# A minibinder against a helical patch on an isomerase

This site posed the problem of covering exposed hydrophobic side chains while accommodating the charges beside them. It lay on 1-(5-phosphoribosyl)-5-[(5-phosphoribosylamino)methylideneamino] imidazole-4-carboxamide isomerase from Gloeobacter violaceus, where a mostly helical surface mixed leucines, alanines and a tyrosine with acidic and basic residues. All structures and binding effects described here were computed, not measured.

Target sequence: MDIIPAIDILDGRCVRLYQGNYQLAETYGEDPVAVACNWAKLGAPRLHVVDLDGARQGMPVHLDALEAIVTQVPCPVQFGGGLRSIEAVSAVLDRGVDRVILGTAAVENPALIRECCERFGGRIAVGLDARGGQVAVRGWRETSEVEVTELAGEMEKLGVSAIVYTDILKDGTLTGPNLVELQRLTDAVKVPIIASGGVGTLADVLYLLALEPRGLQGVIIGRALYTGDVDLAEALRAAGPSRWQDLPPDDVAFA

Starting binder: RLIEKLDDLLEKFGDMSEEELYRELRELFFAFLKSDNGNDEDAVKEFKEKAEEVIKKFRKESQ

Predicted starting complex, target first:
């Protein structure tokens, strides 16, 4: 399972939001590039970069910071925020990111997702943001009647390479991820799932690791890494060198 | 029953390494997920809280 530090960029600084609320942003670094290098030095297998200014404006804003991160870290980088056209997606991918995360388009423009998947292959993922299993819209201010598992099935049919699932009620709370919804989602689709939101302890990471055989590929961790409630090096050791998907669940002996 | 195995870990650190602890915890979480309680939010919360207590105590005694 990939343990993926989150780097949210707002006004050129590394921040964390509480439940996606821009008015509740906390700054954790003046330089997002320095923050990214620190996580990579600690052994992060991937970084998750979000352009929060880009998400609000509908176009990428922090491409210079993104390019600096990609150039300076040895691990894969994934990027989201402001990706509303194939030209914007192409421009970001040309800067050397491993994959892009499309959020708004999953609800509002599935034709864009299809076109990106056809053109860029395995480099397109979607972010599905949910409240109580229902898809959130309009910057998390509204909840649609669309079930997240239904939308996930539609994104899978379009050929997305992964789904980032965010429970917006858990995001930034440190109260634990939505494990019931994650299990429902991993049972509903075959495409890899990446958990986001609510990780507050090493026990949360260990529980998520147990979902890896069901299709949980990774976990994005934000606030808990910056507050120190989760130590990245310890979490990487706790996940261990062996993957649970390499052992059949029914063959695991308990004495 | 699985929570009782977490209690046993609290009593049995002895010469246990960090790697041995995490291996035991991974096995317990995997078994818990497969159990009838794996989809019960209250049971999951209780199990995670006990596991956190085990980890905290291990760190404290290993310093």
């Amino acid at each position: 399972m990939d343990i993926i530090p989150a780097i949210d960029i707002l006004d050129g600084r590394c921040v964390r939001l509480y439940q996606g609320n821009y008015q509740l942003a906390e700054t954790y670094g003046e330089d997002p590039v320095a923050v990214a290098c620190n996580w990579a030095k600690l052994g992060a297998p991937r970084l998750h970069v979000v352009d929060l200014d880009g998400a609000r404006q509908g176009m990428p804003v922090h491409l210079d910071a993104l390019e600096a991160i990609v150039t300076q870290v040895p691990c894969p980088v994934q990027f989201g925020g402001g990706l509303r056209s194939i030209e914007a997606v192409s421009a970001v991918l040309d800067r050397g990111v491993d994959r892009v995360i499309l959020g708004t388009a999953a609800v509002e423009n599935p034709a864009l997702i299809r076109e990106c998947c056809e053109r860029f292959g395995g480099r397109i993922a979607v972010g599905l943001d949910a409240r109580g299993g229902q898809v959130a819209v309009r910057g998390w201010r509204e909840t649609s009647e669309v079930e997240v598992t239904e939308l996930a099935g539609e994104m899978e049919k379009l050929g997305v390479s992964a789904i980032v699932y965010t429970d917006i009620l858990k995001d930034g709370t440190l109260t634990g991820p939505n494990l019931v919804e994650l299990q429902r989602l991993t049972d509903a689709v075959k495409v890899p799932i990446i958990a986001s939101g609510g990780v507050g302890t090493l026990a949360d990471v260990l529980y998520l690791l147990a979902l890896e055989p069901r299709g949980l590929q990774g976990v994005i961790i934000g606030r808990a890494l910056y507050t120190g409630d989760v130590d990245l090096a310890e979490a990487l050791r706790a996940a261990g060198p062996s993957r649970w998907q390499d052992l059949p669940p029914d063959d695991v002996a308990f004495a | 029953r699985l929570i009782e195995k977490l209690d046993d870990l609290l009593e049995k650190f002895g010469d246990m390494s960090e790697e041995e602890l995490y291996r035991e915890l991974r096995e317990l979480f995997f078994a818990f997920l497969k159990s009838d309680n794996g989809n019960d939010e209250d049971a999951v919360k209780e199990f995670k809280e006990k596991a956190e207590e085990v980890i905290k105590k291990f760190r404290k005694e290993s310093q």

The binder had 63 residues, so every higher residue number belongs to the target. Its second and third helices lay across target L202, A203, L206 and Y207, with salt bridges to D204, E234 and R237. A script chose the substitutions, and each variant was made from and compared with the incumbent, the best design up to that point.

## Around target D204 and Y207

The first variant was N39K+K48R. Binder N39, in a loop, grazed target V180 and Q183, while K48 on helix 3 lay against L179 and Y207 and formed a salt bridge with D204. The pair was disfavored by the calculation. R48 kept the bridge and gained a hydrogen bond to the L174 backbone, but binder F29 lost contact with A203 and binder G38 lost its hydrogen bond to Y207. The larger cation may have shifted the surrounding fit.

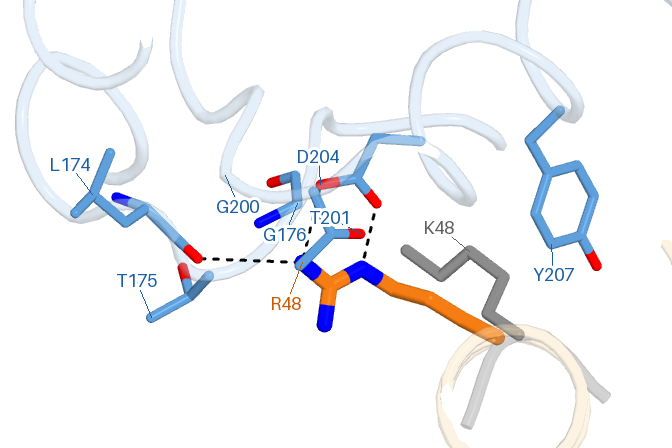
K48R near target L174, G176, D204 and Y207, with the old side chain in gray, the new one in orange and target residues in blue. Here and below, any dashes link polar atoms that lie close in one sampled model; the text follows the consensus of the predictions, so the two can differ.

N39K was then tried alone, changing only that lightly engaged loop residue. Predicted binding was essentially unchanged, and the starting design stayed. K39 merely brushed target Q183, which pointed to K48R as the likely liability in the preceding pair.

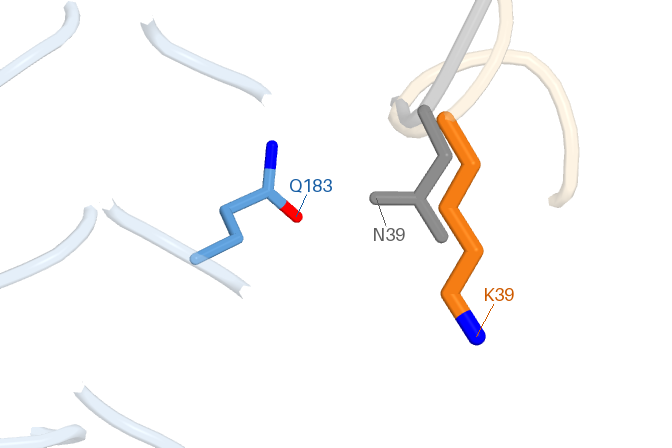
N39K beside target Q183.

F29Y added a hydroxyl to a helix 2 ring that rested on target A203, L206 and Y207. This variant was predicted to bind far more weakly, and no reliable bound arrangement emerged. The hydroxyl probably had too little room in this nonpolar patch, or would have shed water without gaining a hydrogen-bond partner.

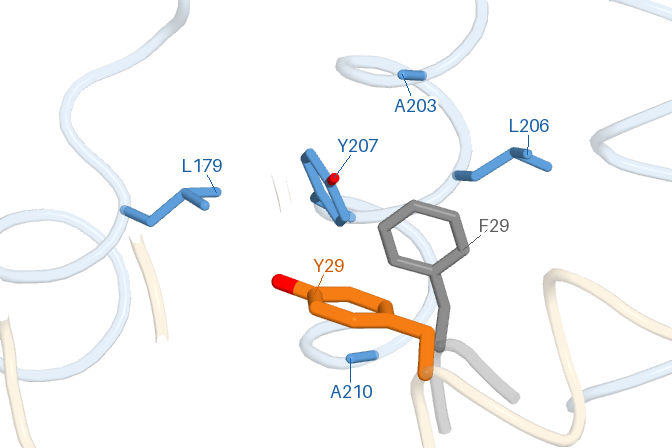
F29Y among target A203, L206 and Y207.

E41D+E52K altered two helix 3 glutamates, which touched target V180 and T201, respectively. The calculation strongly disfavored the combination and could not place the binder with confidence. Either shortening one acid or reversing the charge of the other could have been responsible.

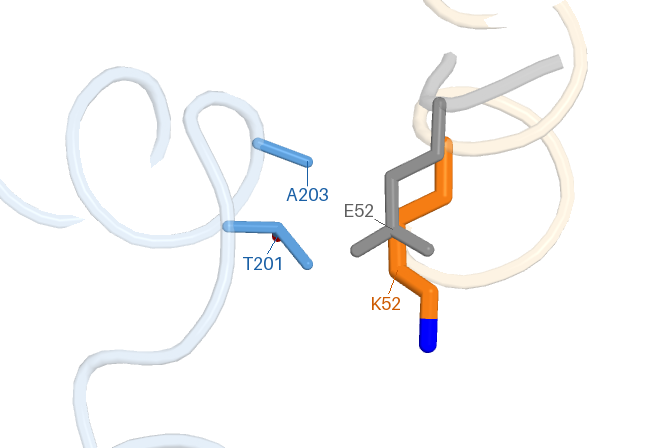
E52K near target T201 and A203.

In E27D+K48Y, binder E27 had no consistent target contact, whereas K48 supplied the salt bridge to D204. These substitutions were expected to hurt badly, and the complex had no dependable pose. Losing the positive charge beside D204 was a plausible cause, although aspartate could also have destabilized helix 2.

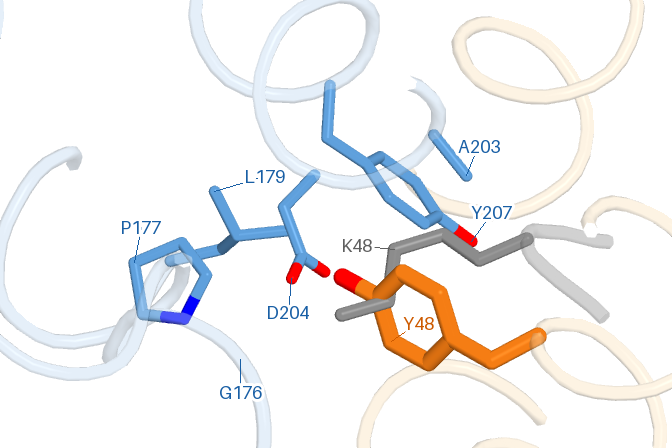
K48Y near target L179, A203, D204 and Y207.

## Along the target surface from T201 to L211

L33V+E52Q changed both ends of this stretch. Binder L33 had contacted target Q183, Y207, A210 and L211, and E52 had leaned on T201. The variant was predicted to bind more tightly and became the incumbent. V33 kept the leucine's partners except Q183, while Q52 retained T201 and reached A203, hydrogen bonding to its backbone. A more compact residue at 33 or the removal of an acid near D204 might have helped, but the pair did not separate these effects.

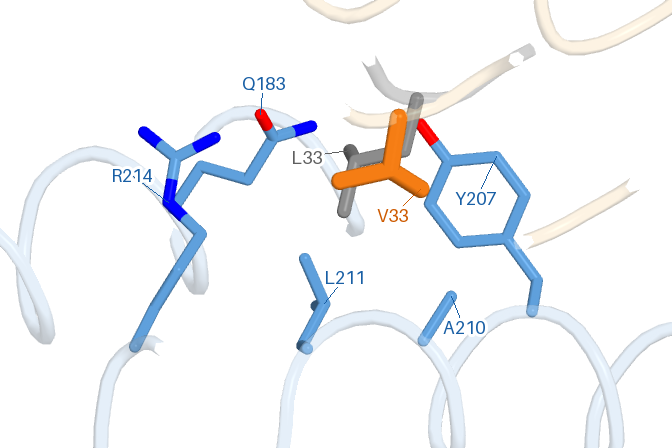
L33V with target Q183, Y207, A210 and L211.

K48V+Q52H replaced the lysine that now touched target A203 and paired with D204, together with the glutamine on T201 and A203. Predicted binding fell sharply, with no trustworthy pose to inspect. Valine could not preserve the salt bridge, again suggesting a need for lysine, though the histidine may have contributed.

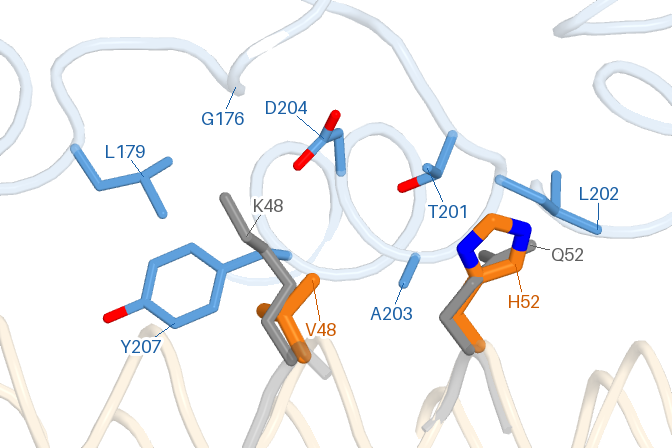
K48V+Q52H laid onto the incumbent's pose, near target T201, A203, D204 and Y207.

Next came L25F+E41K, at binder residues that contacted target L206 and V180, respectively. It was heavily disfavored by the calculation. F25 still met L206, and K41 only skimmed V180. Those modest contact changes did not explain so large a penalty, though crowding by the ring and the charge reversal were both candidates.

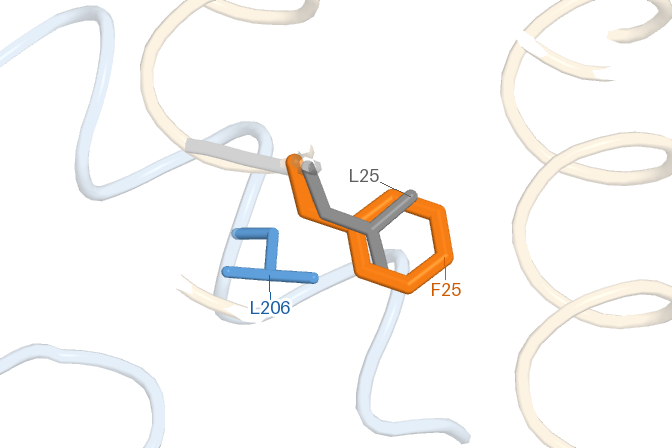
L25F against target L206.

Y22K+E41T removed a helix 2 tyrosine that lay on target L202, E234 and A238 and hydrogen bonded to E234, along with the glutamate on V180. Much weaker binding was predicted. The binder adopted a different pose, with K22 on target A255 and T41 on target T71. Loss of the aromatic ring may have released the original arrangement, but E41T could not be excluded.

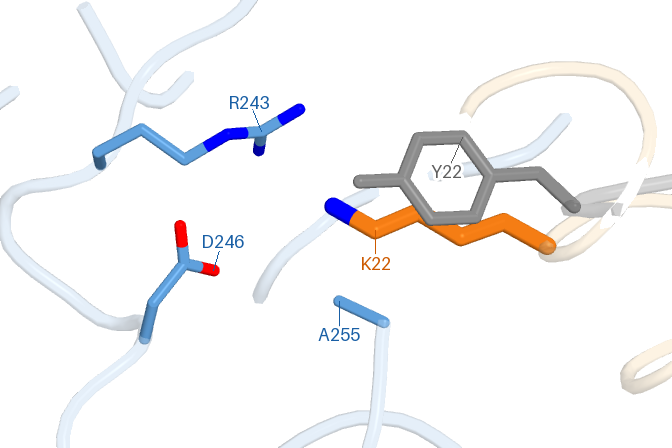
Y22K near target R243, D246 and A255, with the incumbent laid onto the variant's pose.

Q52M exchanged the glutamine that touched target T201 and hydrogen bonded to the A203 backbone for a flexible nonpolar residue. The calculation favored it, and the incumbent now carried V33 and M52. Methionine spread across T201, L202 and A203, although binder V33 lost contact with L211 and binder E41 with V180. Covering the start of this target helix was apparently worth more than the hydrogen bond, which would have had to compete with water.

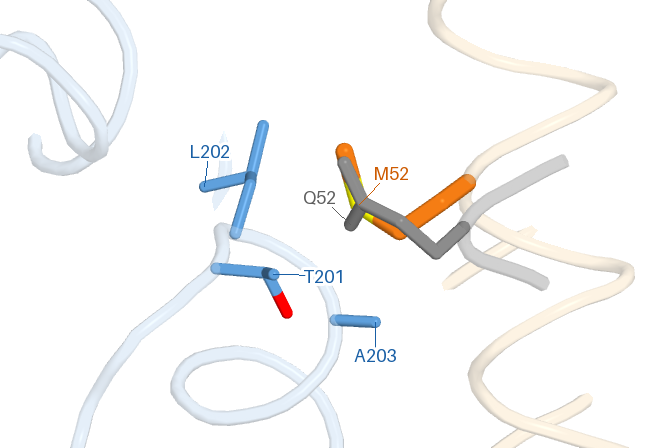
Q52M alongside target T201, L202 and A203.

## Binder helix 2 and the adjoining loop

R23S+V33L changed an arginine with no steady target partner and restored leucine where valine sat on target Y207 and A210. Together they were expected to hurt binding. S23 also lacked a steady partner, while L33 regained Q183 and L211, so wider contact did not amount to a better predicted fit.

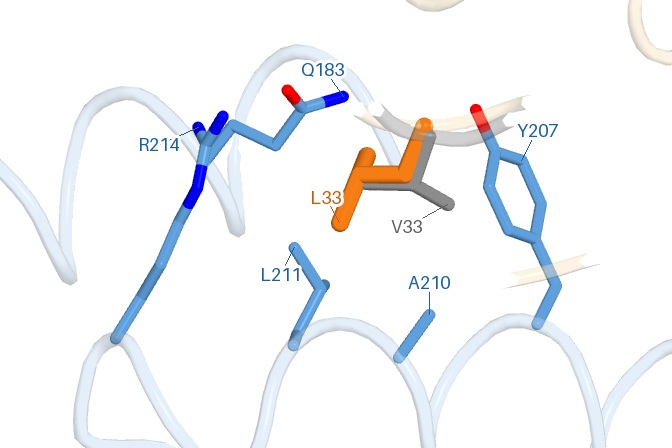
V33L with target Q183, Y207, A210 and L211.

R23S+R26I combined the same serine with the replacement of binder R26, which rested against target L209 and A239 and hydrogen bonded to the A238 backbone. This pair was predicted to bind much more weakly. I26 contacted L206 and L209, and S23 grazed R243. Isoleucine offered nonpolar surface but neither the reach nor the side-chain hydrogen bond of arginine, a likely source of the loss.

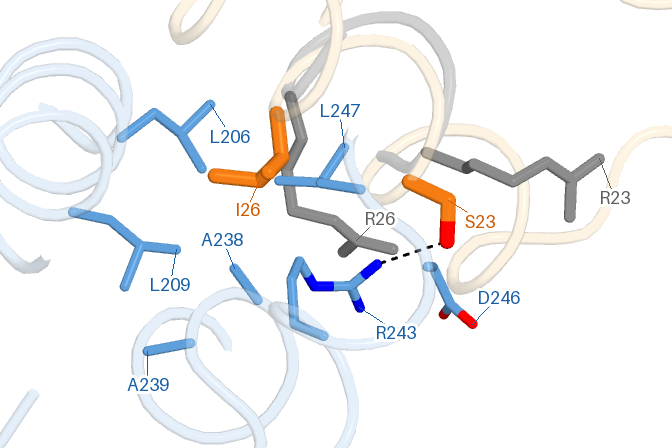
R23S+R26I near target L206, L209, A238, A239 and R243.

V33L alone lengthened the side chain facing target Y207 and A210. The calculation disfavored it, even though L33 added Q183 and L211 and binder N39 gained a hydrogen bond to Q183. This isolated a preference for valine in the M52 background. The contacts did not reveal why, but a shorter side chain may have let the neighboring residues seat better.

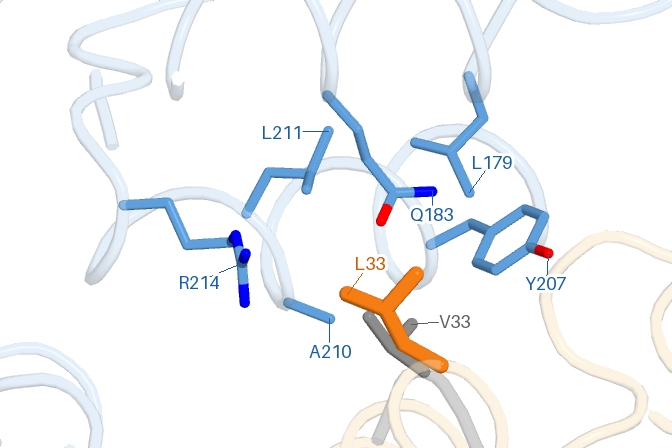
The single substitution V33L among target Q183, Y207, A210 and L211.

Y22H+F32I changed two binder aromatics, the tyrosine on target L202, E234 and A238 and the phenylalanine on Y207. A large loss of binding was predicted, and the placement of the binder was uncertain. Both replacements were smaller and probably covered less of the site, but the penalty could not be assigned to either.

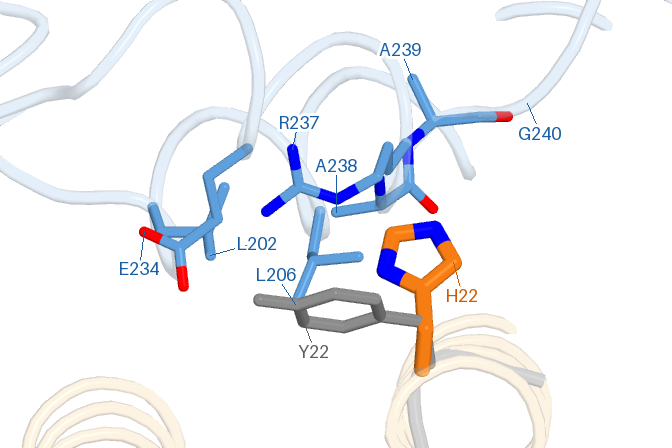
Y22H laid onto the incumbent's pose, near target L202, E234, R237 and A238.

In V33M+N39T, the outgoing valine touched target Y207 and A210, and the asparagine lightly brushed V180, Q183 and Y207. The variant was predicted to bind more weakly. M33 extended to L211, while T39 kept the same glancing contacts. The result resembled that with leucine and fitted a preference for a short residue at 33, although threonine was not tested separately.

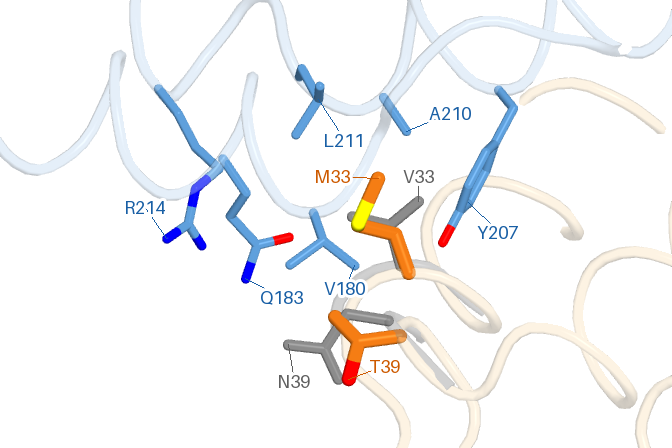
V33M+N39T near target V180, Q183, Y207, A210 and L211.

G38S added a side chain to the loop glycine whose backbone hydrogen bonded to target Y207. The calculation was about indifferent, so the incumbent was retained. S38 made only slight contact with Y207, while binder V33 picked up L211 and binder K48 picked up Y207. The hydrogen bond was perhaps dispensable, or its loss was offset by that packing.

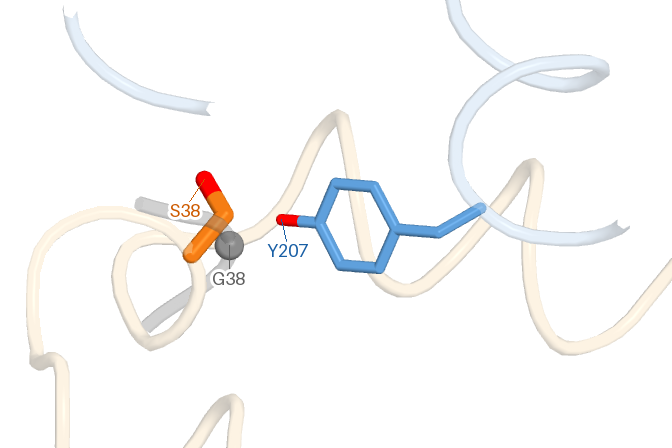
G38S beside target Y207.

Y22R+I55T replaced two binder residues that shared target L202, with the tyrosine also engaging E234 and A238. It was strongly disfavored and yielded no convincing pose. Arginine could in principle have paired with E234, but making both positions more polar probably left L202 poorly covered.

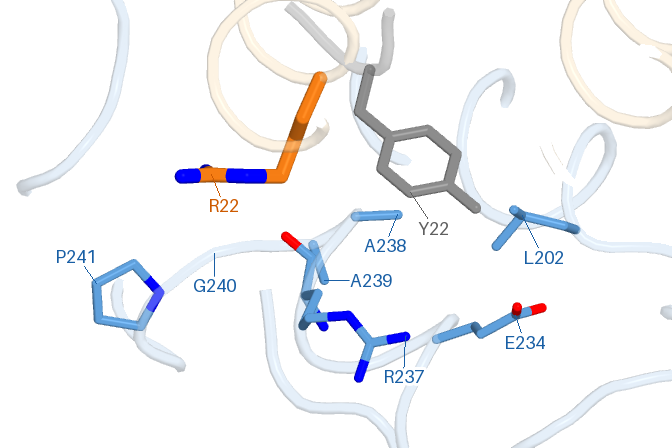
Y22R near target L202, E234, R237 and A238.

R23S alone removed the arginine that had no lasting contact with the target. Predicted binding stayed about level, and the substitution was not carried forward. S23 was likewise unengaged. Its neutrality implicated V33L and R26I in the losses of the earlier pairs containing it.

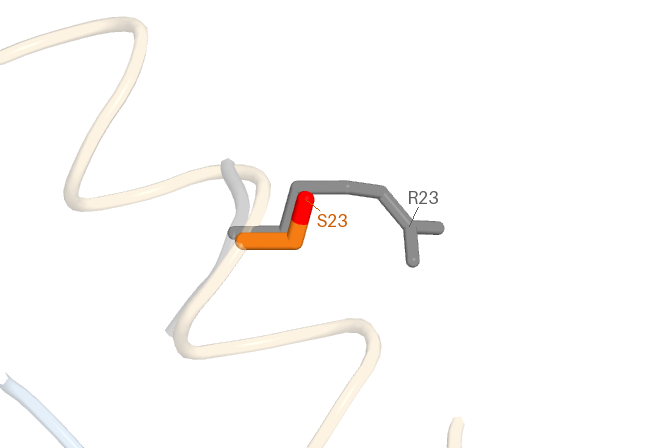
R23S, with no target residue close enough to be drawn.

## The assembled interface

The best design overall carried L33V+E52M relative to the start, with the methionine reached by way of glutamine. It was predicted to bind far more tightly than the starting binder, and its interface was modelled with confidence.

Final binder: RLIEKLDDLLEKFGDMSEEELYRELRELFFAFVKSDNGNDEDAVKEFKEKAMEVIKKFRKESQ

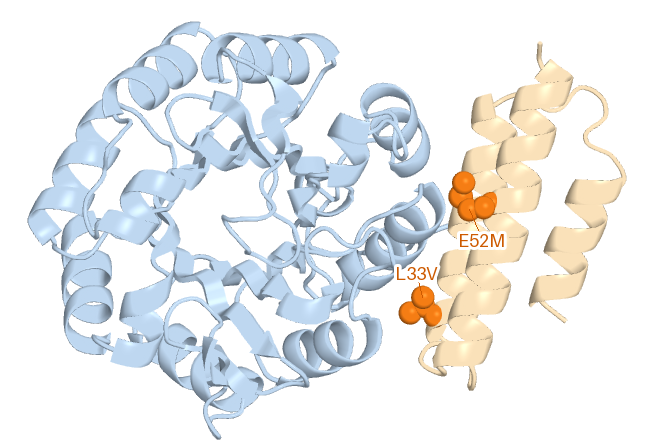
The final complex, with the target in pale blue, the binder in pale orange and the changed side chains V33 and M52 as orange spheres.

The predictions favored a hydrophobic center, with binder L25 and F29 on target L206, and binder F29, F32, V33 and V44 around target Y207. At one end, binder position 33 did best with compact valine. At the other, position 52 did best with flexible, nonpolar methionine, which joined binder Y22 and I55 in covering target L202.

Around that center, the favored design kept specific polar pairings: binder K48 with target D204, binder R26 with the target A238 backbone, and binder Y22 with target E234. The case for lysine, arginine and tyrosine at those positions came from paired substitutions and was therefore indirect. The salt bridges from binder E18 to target R237 and from binder R59 to target E234 persisted but were never tested. Binder positions 23, 38 and 39 each tolerated a single substitution without predicted gain.

The calculations argued against a hydroxyl on binder F29, a longer side chain at 33 and a short hydrophobe at 26. Every variant that altered binder Y22, E41 or K48 was also disfavored, even when arginine preserved the charge at 48. Overall, they favored nonpolar side chains sized to each patch, with the flanking polar partners left in place.